Designing a minibinder against a Pedobacter zinc-ribbon protein

How can a small helical protein grip a surface that is partly greasy and partly charged? This site on a DUF2116 family Zn-ribbon domain-containing protein from Pedobacter sets hydrophobic helix residues beside lysines and glutamates. Covering nonpolar groups is generally favorable, while covering a charge is costly without a suitable partner.

Target sequence: MGNCLDCGKKLSGRLDKKFCDDYCRGHYNNELNKNKNTALKEINSILKKNAAILQKLEEKGVTKLTQQMLIVAGFDFNFFTHQLSGQAGEVYNCCYNYGYCFVTENELVLKVIGDRNKF

Starting binder, 64 residues: MFREILRIAKKIIDERDYEYMYEAHMIAYALRNIAKRAGDEEFYREAHEAYMRAVRLYMAYLFQ

Predicted starting complex, target first:
């Protein structure tokens, strides 16, 4: 006989019982889902910020940048949604529909990715 | 010769000549790399300071 996974009260009845009632079972599962959703929202917030930075620079007509410039703007290089290869084998890191490609260890170029990214 | 090149880049940066700010900051970046390879810590620090100042000024200008 164990304790309710949600509230901690001693359980009675079947030995395999896990919750006091449907409320405790529902509350426990809702708390698990909240934790997952919080992590997804945090990651997506970083990606949206990255994309907004790239979008603003594209709107200003900026075609060349450096890694430090993006860092100063608040860009997080650890987060991108996907990667694409160009015709010459260059790799674009993409935050939704805005990509960048390193041309040296420091310099990068910006690219707007087509509609297949839906953003 | 390299210190004179840095002086020219610093003048562009200090005067906030945004038309040439990208080039000036790349000069400072290159000189910082040369100073690191040469083990010249004072020149490295000077080039790094100019580099970072240019980066901050340029990004503030672009995002205003």

All structures and binding outcomes here are computer predictions, not measurements. The binder meets the target with its second and third helices. Every change is made in the binder, and each mutant is compared with the template, the best design so far.

Should arginine in place of Ala30, a second-helix residue with no steady target contact, be considered a gain-of-binding mutant?

Result: No, it is predicted to lose binding. Arginine makes no lasting contact either, so the contacts leave the loss unexplained.

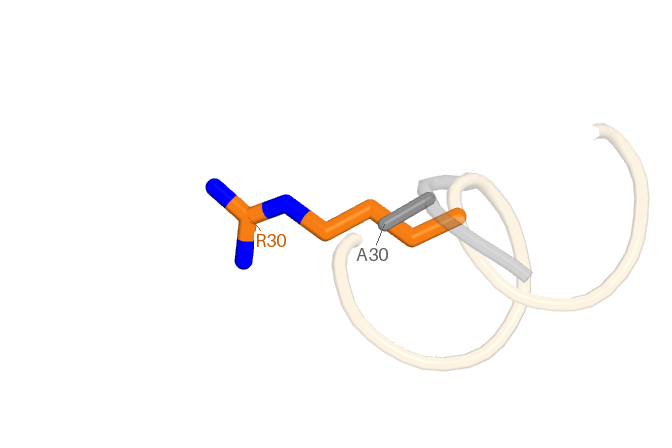
Arginine in place of Ala30, with no target residue near enough to draw; close-ups show old side chains gray, new ones orange and target residues blue. Here and below, any dashes link polar atoms that lie close in one sampled model; only those that persist from model to model count as bonds in the text.

Tyr22, in the second helix, lies against target Lys64, Leu65, Thr66 and Met69 and hydrogen-bonds to Glu107. Is predicted binding lower or higher with leucine in its place?

Result: Much lower. The binder has no reliable placement. Leucine lacks both the broad ring and the hydroxyl, and either could matter.

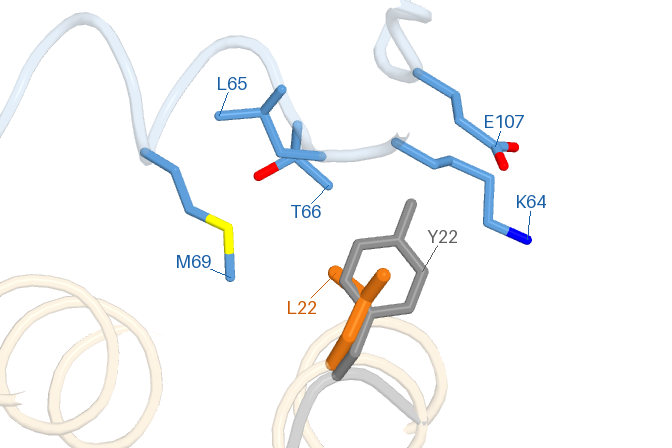
Leucine in place of Tyr22, with target Lys64, Leu65, Thr66, Met69 and Glu107.

The binder's Leu62, in the third helix, touches target Leu57 and Val62. Is binding better with methionine in its place, or not?

Result: Not better; it is predicted to be worse. Methionine keeps target Val62 but trades Leu57 for Lys60. Leucine's compact, branched shape may fit better.

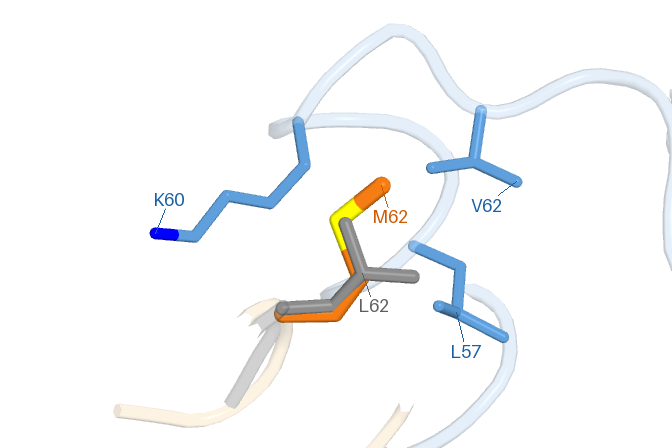
Methionine in place of Leu62, with target Leu57, Lys60 and Val62.

Tyr29, in the second helix, rests against Asn106 in a target loop. If we put leucine in its place, do we lose affinity?

Result: Yes, predicted affinity falls. Leucine only grazes Asn106, and a purely nonpolar side chain probably suits this polar loop poorly.

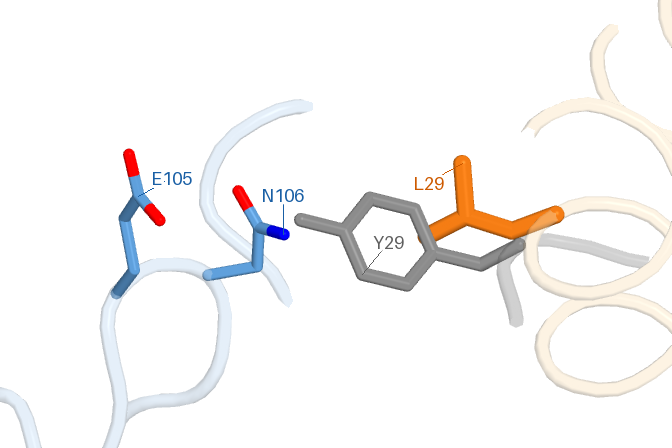
Leucine in place of Tyr29, with target Glu105 and Asn106.

In the third helix, Val55 nestles against target Gln68, Met69 and Val72, while Leu62 meets target Leu57 and Val62. Does asparagine in place of Val55, with methionine in place of Leu62, give a gain-of-binding mutant?

Result: No, the predicted loss is large, and the binder's position becomes uncertain. Methionine alone costs less, suggesting that a polar amide on this greasy patch adds to the damage.

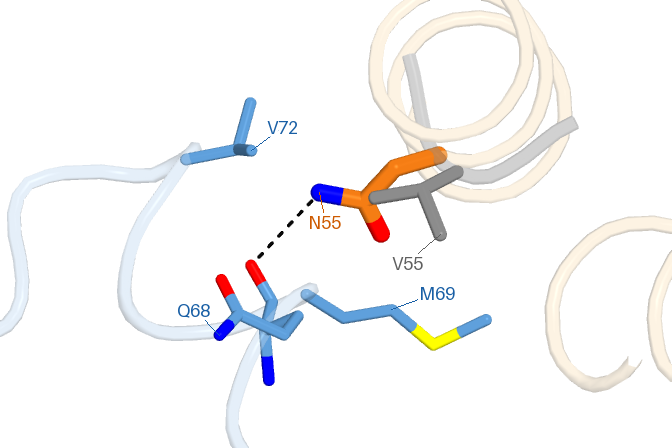
Asparagine in place of Val55, with target Gln68, Met69 and Val72.

Tyr22 spans target Lys64 to Thr66, Met69 and Glu107, and its helix neighbor Met26 also touches Glu107. Is modelled binding lower or higher with histidine in place of Tyr22 and glutamate in place of Met26?

Result: Lower. No dependable arrangement emerges. Histidine has less reach and glutamate may repel Glu107, but their effects cannot be separated here.

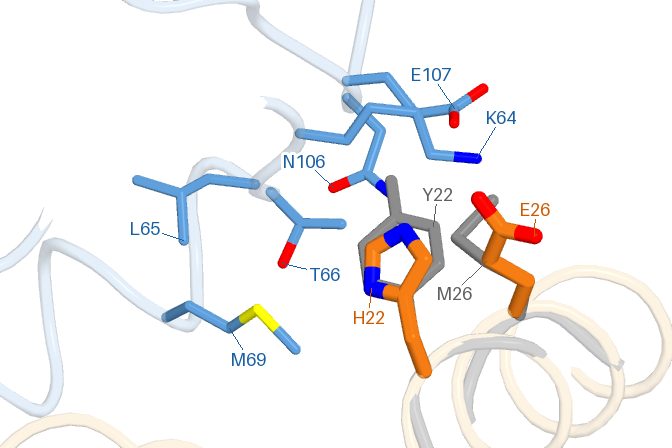
Histidine in place of Tyr22 and glutamate in place of Met26, overlaid on the template's pose, with target Lys64, Leu65, Thr66, Met69, Asn106 and Glu107.

Tyr51, in the third helix, leans on target Gln68. Is binding better with threonine in its place, or not?

Result: Not better; it is predicted to be about unchanged. Threonine and Met52 lose touch with Gln68, while the binder's His25 and Tyr29 pick it up. His25 also leaves target Met69 and hydrogen-bonds to Thr66. These shifts may offset the missing ring.

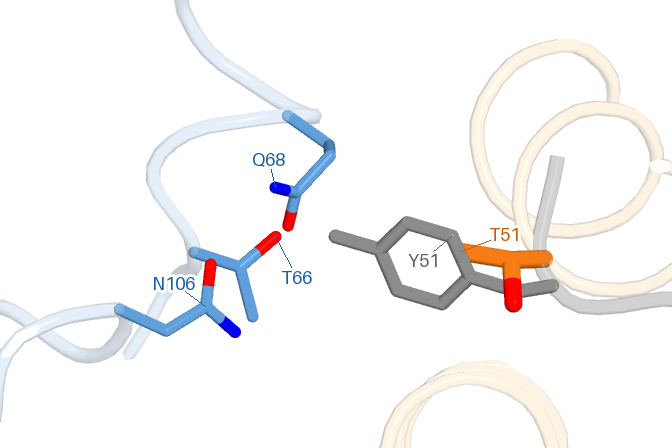
Threonine in place of Tyr51, with target Thr66, Gln68 and Asn106.

If we put asparagine in place of Tyr22, which covers the target's Lys64 to Thr66 strand and bonds to Glu107, do we lose affinity?

Result: Yes, computed affinity drops, and the docking is uncertain. Asparagine can form hydrogen bonds but is probably too short to do both jobs.

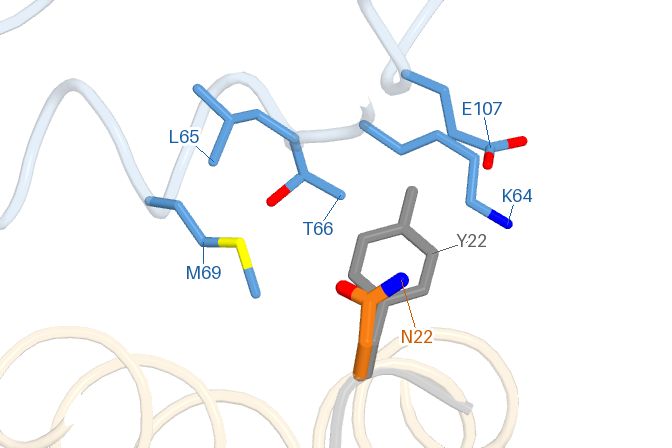
Asparagine in place of Tyr22, overlaid on the template's pose, with target Lys64, Leu65, Thr66, Met69 and Glu107.

Should serine in place of Tyr22, with those same target contacts at stake, count as a gain-of-binding mutant?

Result: No, predicted binding falls steeply, again without a trustworthy placement. A hydroxyl apparently is not enough without the ring that carries it outward.

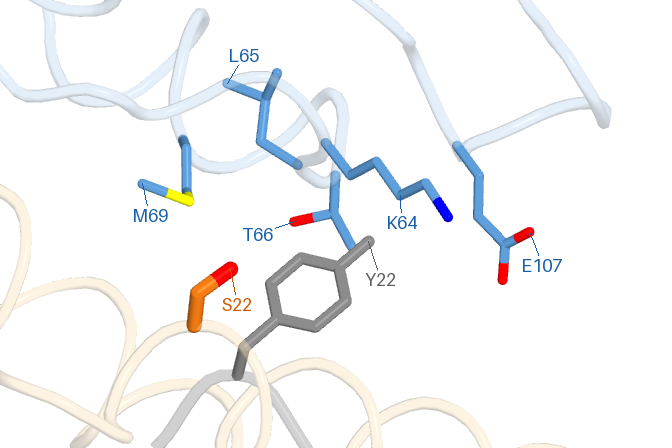
Serine in place of Tyr22, with target Lys64, Leu65, Thr66, Met69 and Glu107.

Is predicted binding lower or higher with phenylalanine in place of Leu62, the binder residue beside target Leu57 and Val62?

Result: Lower. The model cannot place the binder with confidence. As with methionine, hydrophobicity is retained, so shape probably matters here.

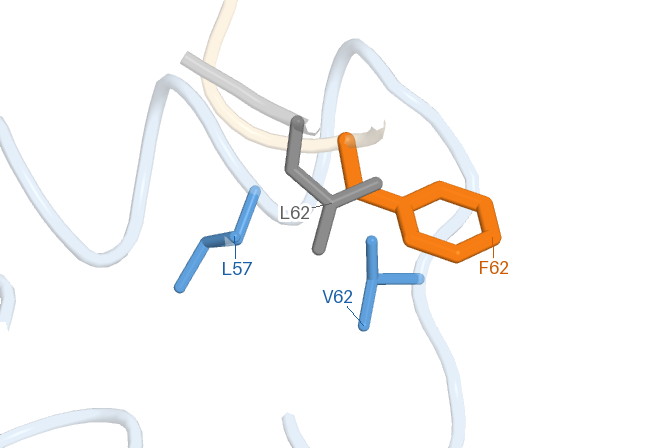
Phenylalanine in place of Leu62, with target Leu57 and Val62.

Met26 lies against target Glu107. Is binding better with tyrosine in its place, or not?

Result: Not better; the prediction is much the same. Tyrosine keeps that contact, although the binder's Tyr29 loses target Asn106. The position seems to tolerate a bulky, uncharged side chain.

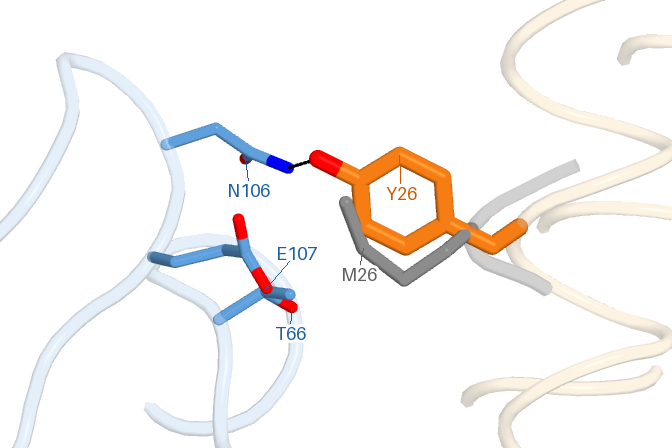
Tyrosine in place of Met26, with target Thr66, Asn106 and Glu107.

Ala28, in the second helix, has no consistent target contact. If we put leucine in its place, do we lose affinity?

Result: No, predicted affinity rises, and this mutant becomes the template. Leucine also stays clear of the target, but the backbone of the binder's Gln64 gains a hydrogen bond to target Lys60. The benefit may be indirect, perhaps through firmer packing within the binder.

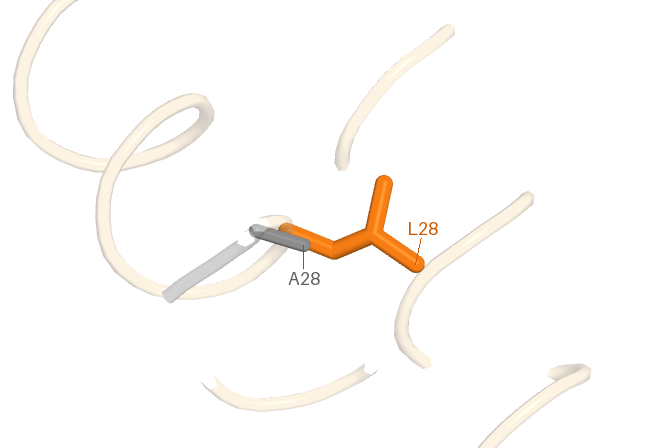
Leucine in place of Ala28, with no target residue near enough to draw.

In this template, the second helix's His25 hydrogen-bonds to target Thr66. Should glutamine in its place be considered a gain-of-binding mutant?

Result: Yes, it is predicted to gain binding and becomes the template. Glutamine keeps the bond and also settles against Thr66 and Met69, although the binder's Gln64 loses its bond to target Lys60. A flexible side chain may combine bonding and packing more easily than a ring.

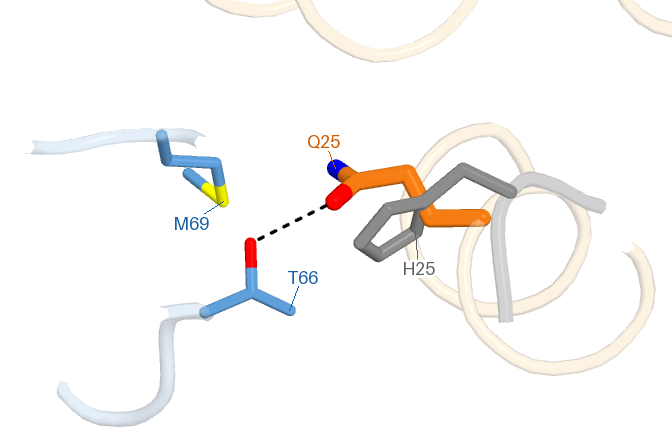
Glutamine in place of His25, with target Thr66 and Met69.

Met26 touches target Glu107, and Tyr51 touches target Gln68. Is computed binding lower or higher with leucine in place of Met26 and phenylalanine in place of Tyr51?

Result: Higher, and both changes enter the template. Each new residue keeps its predecessor's partner. Binder Leu62 gains target Lys60, while Tyr22 loses target Met69 and Phe63 loses target Ala73. These contacts offer no clear explanation, and neither change can be credited alone.

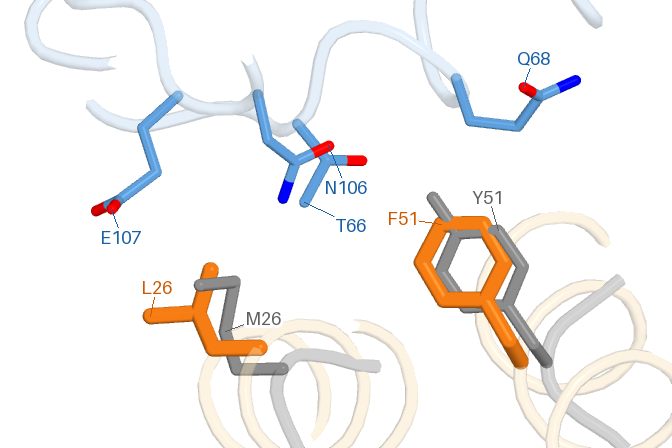
Leucine in place of Met26 and phenylalanine in place of Tyr51, with target Thr66, Gln68, Asn106 and Glu107.

Leu26 now meets target Glu107, and the third helix's Met52 meets target Gln68. Is binding better with glutamate in place of Leu26 and tryptophan in place of Met52, or not?

Result: No, it is predicted to be worse. Tryptophan reaches target Gln68 and Val72, and Tyr22 and Phe63 recover their lost contacts, but Tyr29 stops packing against target Glu105. The new glutamate puts a negative charge beside Glu107. Repulsion is plausible, though tryptophan may share the blame.

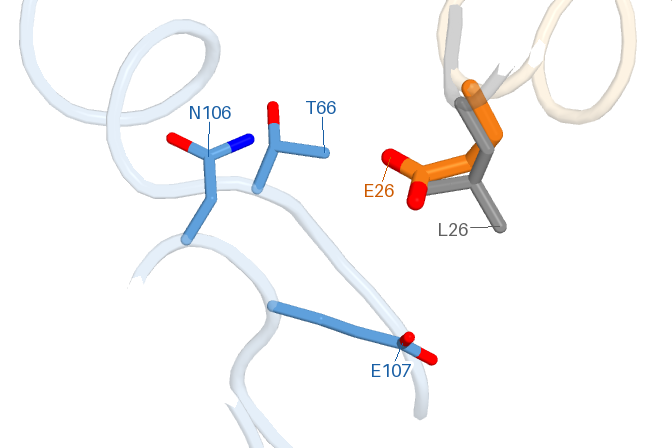
Glutamate in place of Leu26, with target Thr66, Asn106 and Glu107.

Tyr29 now hydrogen-bonds to target Glu105 and lies against both Glu105 and Asn106. If we put histidine in its place, do we lose affinity?

Result: No, predicted affinity holds about level, and the template stays. Histidine gives up the packing against Glu105 but keeps the hydrogen bond and the Asn106 contact. A polar ring seems to supply what leucine could not.

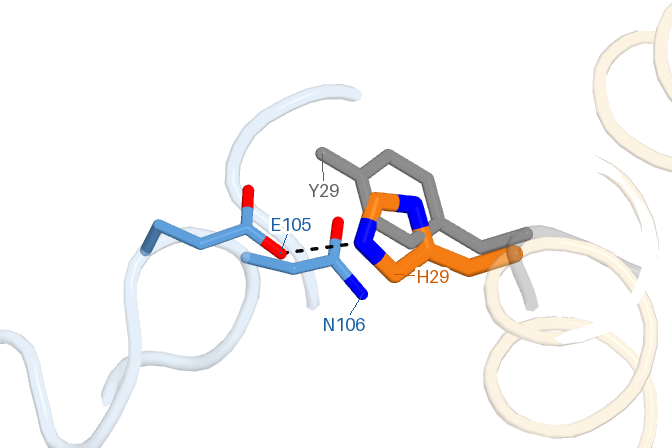
Histidine in place of Tyr29, with target Glu105 and Asn106.

The best design overall carries Gln25, Leu26, Leu28 and Phe51. It is predicted to bind far better than the starting binder, and its interface is modelled with confidence.

Final binder: MFREILRIAKKIIDERDYEYMYEAQLILYALRNIAKRAGDEEFYREAHEAFMRAVRLYMAYLFQ

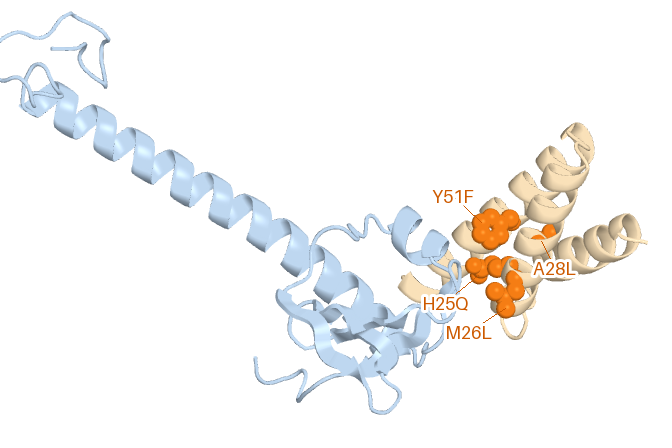
The final complex, with the target pale blue, the binder pale orange and the changed side chains as orange spheres.

What does this target want from a binder? Along its strands and loops, the predictions favor packing combined with hydrogen bonds: tyrosine at binder position 22 for target Lys64 to Thr66 and Glu107, glutamine at 25 for Thr66 and Met69, and tyrosine or histidine at 29 for Glu105 and Asn106. They also favor an uncharged residue at 26 and, away from the interface, leucine at 28.

Across the target's helices and adjoining loop, they favor a hydrophobic face: binder Val55 against Met69 and Val72, and Leu62 against Lys60 and Val62. Binder Met52, Tyr58, Met59 and Phe63 complete that face, though none is tested alone, and position 51 is forgiving.

The predictions argue against smaller residues at 22, leucine at 29, arginine at 30, and methionine or phenylalanine at 62. Glutamate at 26 and asparagine at 55 also look best avoided, although both appear only in paired changes.